Student: The target is the tape measure chaperone from Eclunavirus, or perhaps one domain of it, and the binder is a nanobody of 117 residues.
Target sequence: MAKMKLTIKKRPNFNLKLELQMPDTDDLAVVNLTVEHRKAKELGALFNAPPEERLDDVTFFKEFVKGWDLEEEFNDENIREVIEWFPNIMVTFTYEYMKALTGQRVKN
Starting nanobody: QVQLQESGGGLVQPGGSLRLSCAASGFDLGVGYTRWYRQAPGEEREFVAFIDPLDGETNYADSVKGRFTISRDNGKNTLYLQMNSLKPEDTAVYFCVADLGWRYESWGQGTQVTVSS

Folding the sequences together gives this model.
Amino acid sequence: MAKMKLTIKKRPNFNLKLELQMPDTDDLAVVNLTVEHRKAKELGALFNAPPEERLDDVTFFKEFVKGWDLEEEFNDENIREVIEWFPNIMVTFTYEYMKALTGQRVKN
Amino acid sequence: QVQLQESGGGLVQPGGSLRLSCAASGFDLGVGYTRWYRQAPGEEREFVAFIDPLDGETNYADSVKGRFTISRDNGKNTLYLQMNSLKPEDTAVYFCVADLGWRYESWGQGTQVTVSS
């Protein structure tokens, strides 16, 4: 296991693997997201926002996610389709992103 | 599946204190967003308190600032609400809420707090 020296500089985007429950099979659907390393406080501010200031689903998703490994192009229309077809992606993303930022991510 | 169980409610006189607890399972308070809400008879549910899971910063409704304190014990995976200087207008069912995704909230069953002479 390699080690690196910590610095106070913006970190590169990183991969966040999501495993989604599917209604028609016991298999998990896998999607790999490219996500921006944001300060954890920025996510907290979004959840603390009053209802009238909350972002719509696509805008919220794009605040942190910058790409994916799906066959479909990463754009607003396809993001909306994914969220509408698989709404559990929003819950899974939020939880896994926070776990990644805190070093509590469970592999698999 | 997320499960939340509130406890600690009861009948108390004005000026008294209560401490509510919310035991969580299927949800890690160390990384998940939680808050307290309350609902008085005939009214909409009302925000009470929020705690940020990472740095512990808090936010309160104006009506409870200085009297209520939200806290947590990550080792017990339990959220707390310390309520001091209680007033009749604090009478409500109190709920803890887990908020993981933008559209997905899990609510507890609620615990009744009654402030009356």
């Amino acid at each position: 296991m390699a080690k690196m020296k910590l610095t106070i500089k913006k970190r590169p985007n990183f991969n966040l693997k999501l495993e989604l429950q599917m209604p028609d099979t016991d298999d998990l659907a896998v999607v790999n997201l490219t996500v921006e390393h944001r300060k954890a406080k920025e996510l907290g501010a979004l959840f603390n926002a009053p209802p009238e200031e909350r972002l719509d689903d696509v805008t919220f998703f794009k605040e942190f996610v910058k790409g994916w490994d799906l066959e479909e192009e990463f754009n607003d229309e396809n993001i909306r389709e994914v969220i509408e077809w698989f709404p559990n992606i929003m819950v899974t993303f939020t939880y896994e992103y926070m776990k990644a930022l805190t070093g509590q991510r469970v592999k698999n | 599946q997320v499960q939340l169980q509130e406890s600690g409610g009861g009948l108390v006189q004005p000026g008294g204190s209560l401490r509510l607890s919310c035991a969580a399972s299927g949800f890690d308070l160390g990384v998940g967003y939680t808050r307290w809400y309350r609902q008085a008879p005939g009214e909409e549910r009302e925000f009470v308190a929020f705690i940020d899971p990472l740095d512990g910063e808090t936010n309160y409704a104006d009506s409870v600032k200085g009297r209520f304190t939200i806290s947590r014990d990550n080792g017990k995976n339990t959220l707390y609400l310390q309520m001091n200087s209680l007033k009749p207008e604090d009478t409500a069912v109190y709920f803890c809420v887990a908020d993981l995704g933008w559209r997905y909230e899990s609510w507890g069953q609620g615990t009744q707090v009654t402030v009356s002479s």
How does the starting design sit?

Tutor: Mostly on helices of the target. In CDR1, Val31 touches Tyr95 and Lys99, Tyr33 reaches Leu43, Gly44, Phe47 and Met98, and Arg35 hydrogen-bonds to the backbone of Phe47. In CDR2, Asp55 and Glu57 form salt bridges with Lys41. In CDR3, Leu100 meets Val91 and Tyr95, Trp102 lies among Phe47, Leu55, Phe60 and Met90, and Arg103 pairs with Asp57. Numbers simply count along each chain, not by an antibody scheme. Nothing here was tested at the bench: the structures and the effects on binding are all model predictions.

Student: Start with CDR2, where Leu54 sits. Is L54M likely to be harmful to binding?

Tutor: No, it is predicted to be neutral, so the starting design remains the current lead. Leu54 touches the target's Ala40, Met98 and Thr102, and Met54 touches the same three. Both side chains are nonpolar and similar in size, which probably explains the tie.

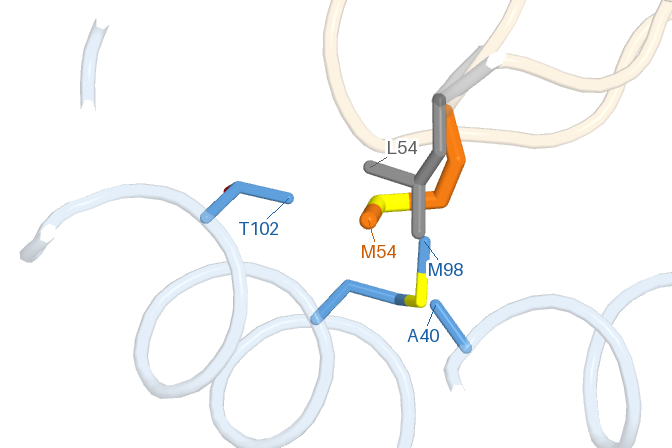
L54M in close-up, with the old side chain in gray, the new one in orange and the target's Ala40, Met98 and Thr102 in blue. Throughout, dashed lines are the polar contacts of just the one model drawn; the description keeps to bonds found in a majority of the models.

Student: Also in CDR2, does F50V confer improved recognition of the target?

Tutor: No; predicted recognition is about the same, and the current lead stands. Phe50 lies against the target's Asn48, while Val50 has no steady contact. Nearby, Tyr33 trades Leu43 for Asn48, and Arg35 now hydrogen-bonds to Asn48 instead of the Phe47 backbone. My inference is that a polar asparagine gave the phenylalanine ring little to lose.

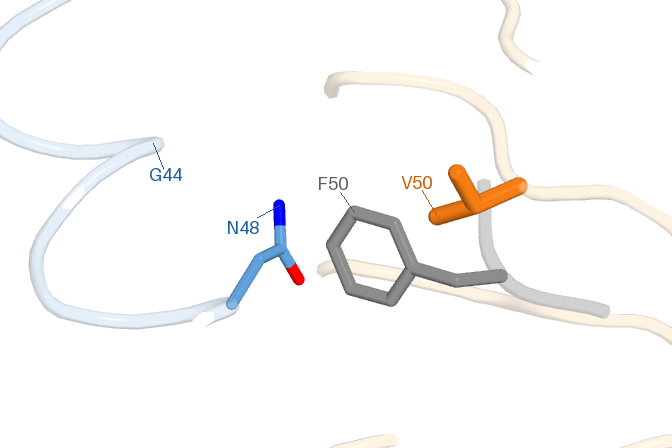
F50V in close-up, with the target's Gly44 and Asn48.

Student: In CDR1, would V31E be a gain or a loss for binding to the target?

Tutor: A loss, by the prediction, so it is not carried forward. Val31 rests against the target's Tyr95 and Lys99. With Glu31, the model settles on no reliable placement, so there are no new contacts to read. An acid might have been expected to pair with Lys99, but that evidently doesn't compensate; perhaps the nonpolar contact with Tyr95 matters more.

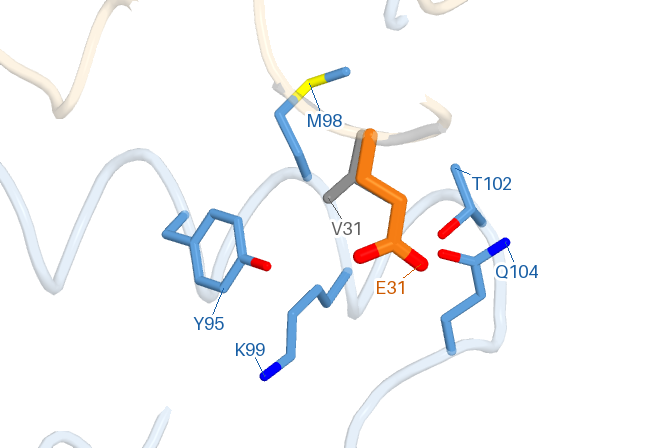
V31E drawn on the earlier design's pose, with the target's Tyr95, Met98, Lys99, Thr102 and Gln104.

Student: Arg103, in CDR3, already has a salt bridge. Is R103Y an upgrade over the current lead?

Tutor: Yes, a large upgrade in predicted binding, and it becomes the current lead. Arg103 contacts only the target's Asp57. Tyr103 swaps that salt bridge for a hydrogen bond to Asp57 and also lies against Phe60, Met90 and Val91. The likely reason is that an aromatic ring suits this nonpolar patch while its hydroxyl still serves the acid. The whole pose shifts too, so the side chain may not account for everything: Arg35 now hydrogen-bonds to Asn48, for instance.

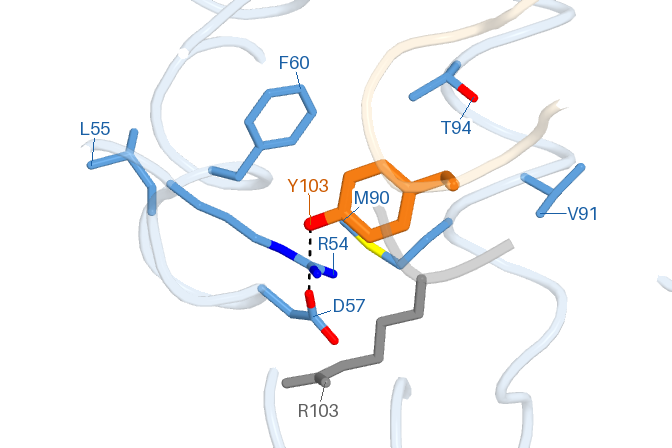
R103Y in close-up, with the target's Arg54, Leu55, Asp57, Phe60, Met90, Val91 and Thr94.

Student: Back to position 54, on this new lead. Is L54P likely to be harmful to binding?

Tutor: Yes, severely so in the prediction, and the current lead is kept. In the shifted pose, Leu54 touches Ala40, Leu43, Met98, Leu101 and Thr102 of the target. With Pro54, the model finds no dependable pose. Proline restricts the backbone, which may not suit this loop.

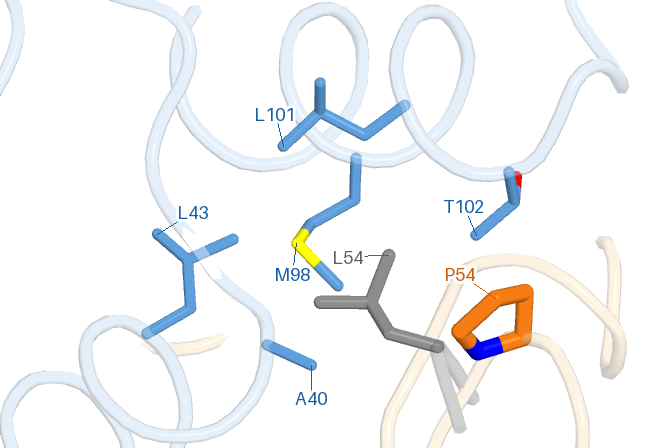
L54P drawn on the earlier design's pose, with the target's Ala40, Leu43, Met98, Leu101 and Thr102.

Student: Next door, does D55M confer improved recognition of the target?

Tutor: No, predicted recognition worsens, so Asp55 stays. Asp55 touches the target's Ala40 and forms a salt bridge with Lys41. Met55 keeps Ala40 but has no charge to offer the lysine, and Glu57 loses its own bridge to Lys41 as well. Losing those charge pairs is the probable cause; a new contact between Asp28 and Tyr95 doesn't make up for it.

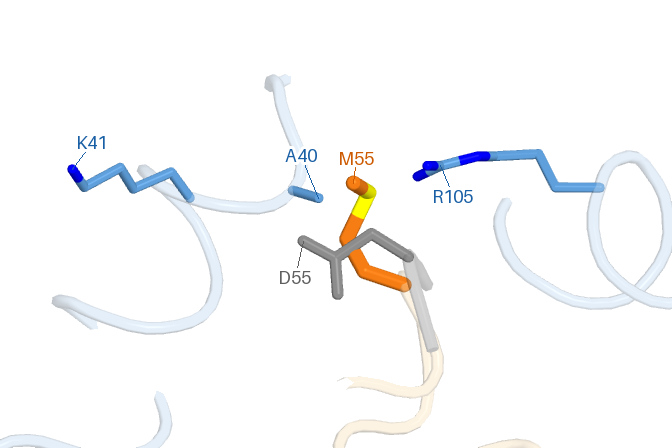
D55M in close-up, with the target's Ala40, Lys41 and Arg105.

Student: Gly30 in CDR1 has no side chain. Would G30L be a gain or a loss for binding to the target?

Tutor: A loss, and a large one as predicted; the current lead is unchanged. Gly30 only grazes the target's Thr102, and with Leu30 the model gives no trustworthy pose. The contacts therefore can't explain the result, though a bulky side chain may not fit where there was none.

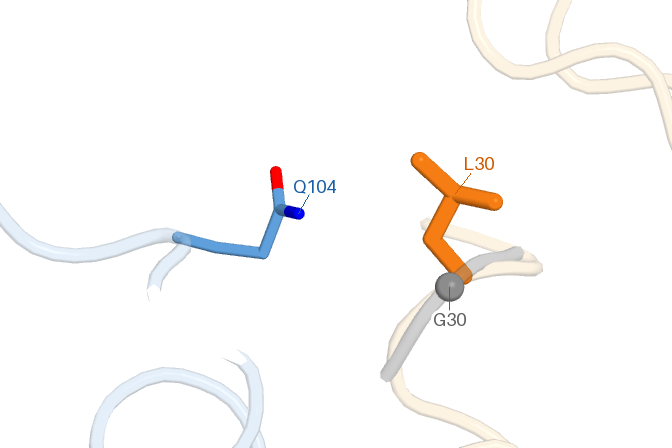
G30L in close-up, with the target's Gln104.

Student: Two residues earlier, is D28L an upgrade over the current lead?

Tutor: Yes, a clear upgrade in predicted binding, and it is carried forward. Asp28 makes a hydrogen bond to Tyr95 through its backbone, and Leu28 keeps it, because the backbone is still there. The leucine side chain adds contact with Lys99 of the target, plausibly with the nonpolar part of that long side chain.

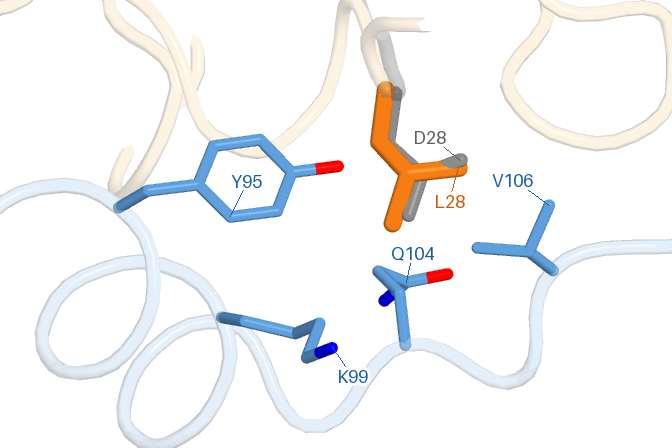
D28L in close-up, with the target's Tyr95, Lys99, Gln104 and Val106.

Student: Now CDR3 again. Is D99S likely to be harmful to binding?

Tutor: No, it is predicted to be beneficial, and it joins R103Y and D28L in the current lead. The contacts say little about why. Asp99 only skims the target's Asn48, and Ser99 has no steady contact at all, while neighboring Leu100 gains Met98. Perhaps it helps to remove a charge that had no partner on the target.

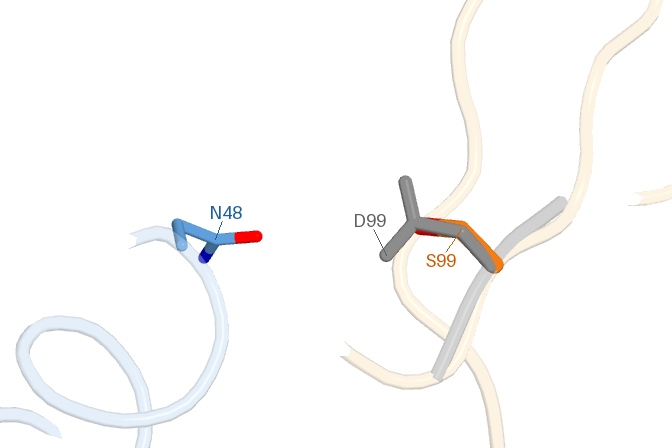
D99S in close-up, with the target's Asn48.

Student: The lead has changed since L54M was tried. Does L54M confer improved recognition of the target now?

Tutor: No; recognition is again predicted to be unaffected, and Leu54 stays. Both side chains touch Ala40, Leu43, Met98, Leu101 and Thr102 of the target. One flexible nonpolar side chain seems to do the work of the other here.

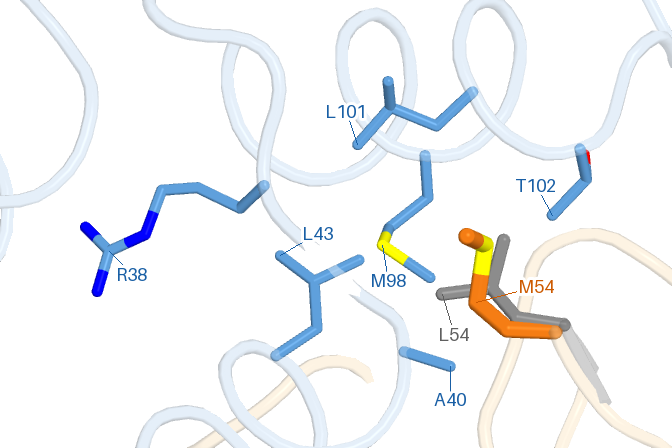
L54M on the newer lead, with the target's Arg38, Ala40, Leu43, Met98, Leu101 and Thr102.

Student: Would R35G, in CDR1, be a gain or a loss for binding to the target?

Tutor: A loss, according to the model, so Arg35 is kept. Arg35 hydrogen-bonds to the target's Asn48, and Gly35, with no side chain, cannot. Contacts around it go too: Leu28 with Lys99, Tyr33 with Asn48, and Asp55 with Ala40. A new backbone hydrogen bond between Trp102 and Phe47 doesn't offset this. Losing the polar side chain is the simplest explanation.

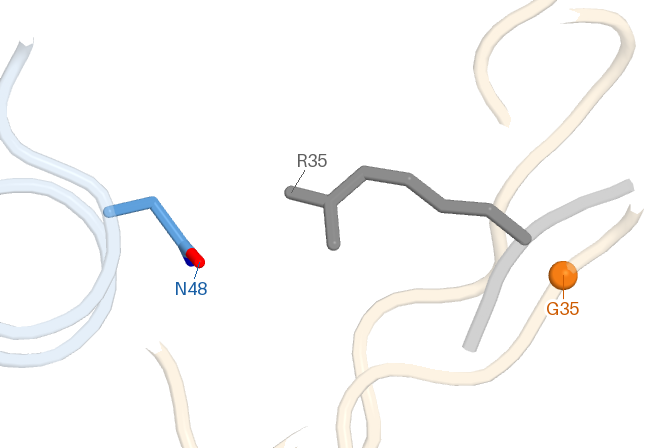
R35G in close-up, with the target's Asn48.

Student: Leucine and methionine looked interchangeable at position 54. In CDR3, is L100M an upgrade over the current lead?

Tutor: No, it's a predicted downgrade, and Leu100 remains. Leu100 touches the target's Phe47, Thr94, Tyr95 and Met98; Met100 keeps all but Tyr95. Trp102 also loses its hydrogen bond to the Ala49 backbone and its contact with Pro51, though it gains Phe60. Both residues are nonpolar, so the difference may lie in leucine's more compact, branched shape.

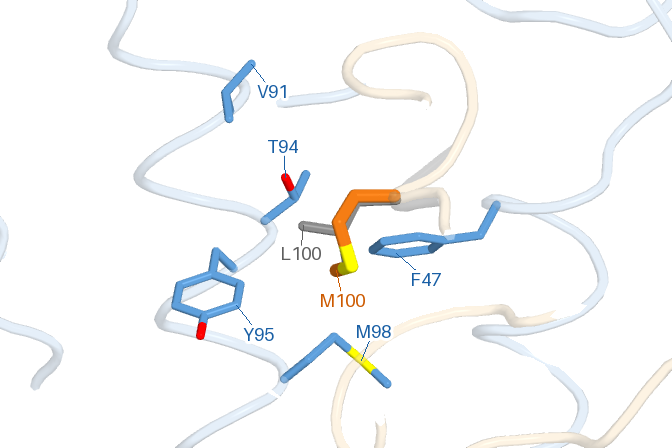
L100M in close-up, with the target's Phe47, Val91, Thr94, Tyr95 and Met98.

Student: Position 54 once more: is L54V likely to be harmful to binding?

Tutor: No, it is predicted to be neutral, and the current lead stays as it is. That is notable, because Val54 keeps only Ala40 of the five target residues Leu54 touches. The contacts alone would suggest a penalty, and they don't explain why none is predicted.

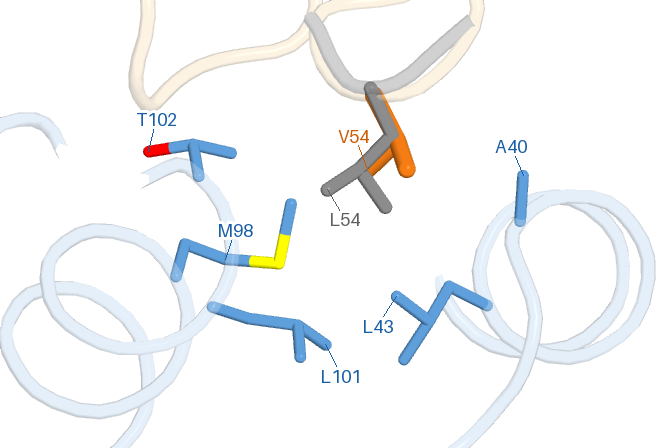
L54V in close-up, with the target's Ala40, Leu43, Met98, Leu101 and Thr102.

Student: And a smaller residue at position 100: does L100A confer improved recognition of the target?

Tutor: No, predicted recognition worsens greatly, so Leu100 is retained. Ala100 still touches Tyr95 and makes a backbone hydrogen bond to Thr94, but it loses Phe47 and Met98. Trp102 again gives up Ala49 and Pro51. Alanine is probably too small to fill this nonpolar site.

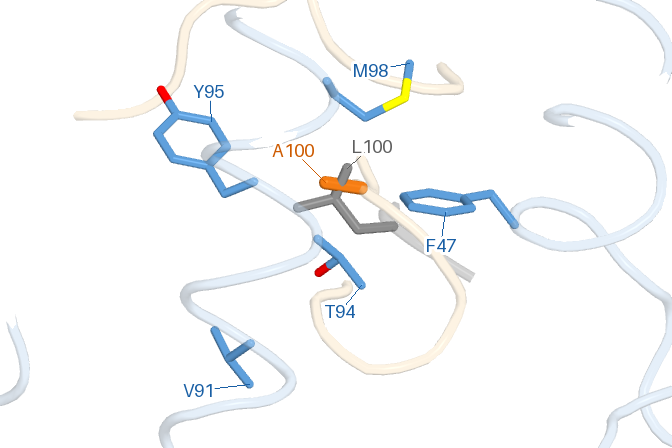
L100A in close-up, with the target's Phe47, Val91, Thr94, Tyr95 and Met98.

Student: In CDR1, would Y33Q be a gain or a loss for binding to the target?

Tutor: A loss, as predicted, and Tyr33 stays. Tyr33 lies against Gly44, Phe47, Asn48 and Met98 of the target, whereas Gln33 has only faint contact with Phe47 and Asn48. Glutamine is polar and lacks the aromatic ring, which likely costs it the nonpolar contact.

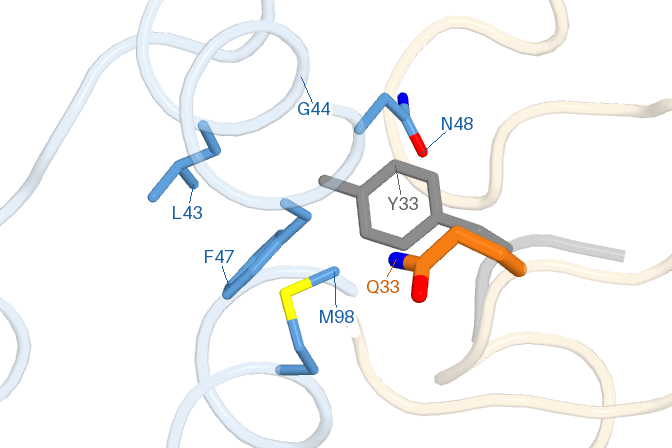
Y33Q in close-up, with the target's Leu43, Gly44, Phe47, Asn48 and Met98.

Student: Arg54 of the target lies close to Trp102. Is W102D an upgrade over the current lead?

Tutor: No, it's a severe downgrade in the prediction, and Trp102 is kept. Asp102 does gain a salt bridge with Arg54. But Trp102 had contacts with Pro50, Pro51 and Arg54 and a hydrogen bond to the Ala49 backbone. The salt bridges from Asp55 and Glu57 to Lys41 disappear as well. One new charge pair apparently can't replace a large aromatic side chain here.

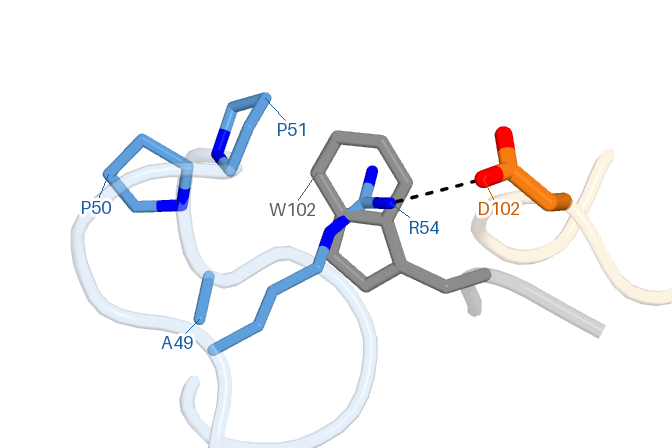
W102D in close-up, with the target's Ala49, Pro50, Pro51 and Arg54.

Student: So which design comes out best?

Tutor: The one carrying D28L/D99S/R103Y, predicted to bind far better than the starting design.
Best design: QVQLQESGGGLVQPGGSLRLSCAASGFLLGVGYTRWYRQAPGEEREFVAFIDPLDGETNYADSVKGRFTISRDNGKNTLYLQMNSLKPEDTAVYFCVASLGWYYESWGQGTQVTVSS

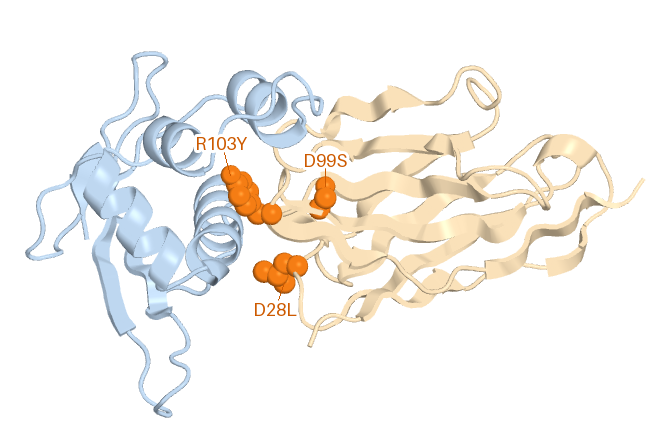
The whole complex, with the target in pale blue, the binder in pale orange and the side chains that differ from the start as orange spheres.

Student: What does this target want from a binder, then?

Tutor: The predictions favor a nonpolar and aromatic core with charges placed only where they find partners. In CDR3, they favor tyrosine at 103, facing Asp57, Phe60, Met90 and Val91; tryptophan at 102, by the Pro50 and Pro51 loop; and leucine at 100, where methionine is worse and alanine much worse. In CDR1, they favor tyrosine at 33, arginine at 35 to reach Asn48, leucine at 28, and valine over glutamate at 31. In CDR2, Asp55 should stay to pair with Lys41; Glu57 pairs there too, but was never varied.

Some positions are forgiving. Position 54 accepts leucine, methionine or valine, but not proline, and position 50 took valine without penalty, though only in the starting design. Things to avoid are a bulky side chain at Gly30, an acid in place of Val31 or Trp102, and the loss of Asp55's charge. Serine over aspartate at 99 is also favored, but the reason remains uncertain.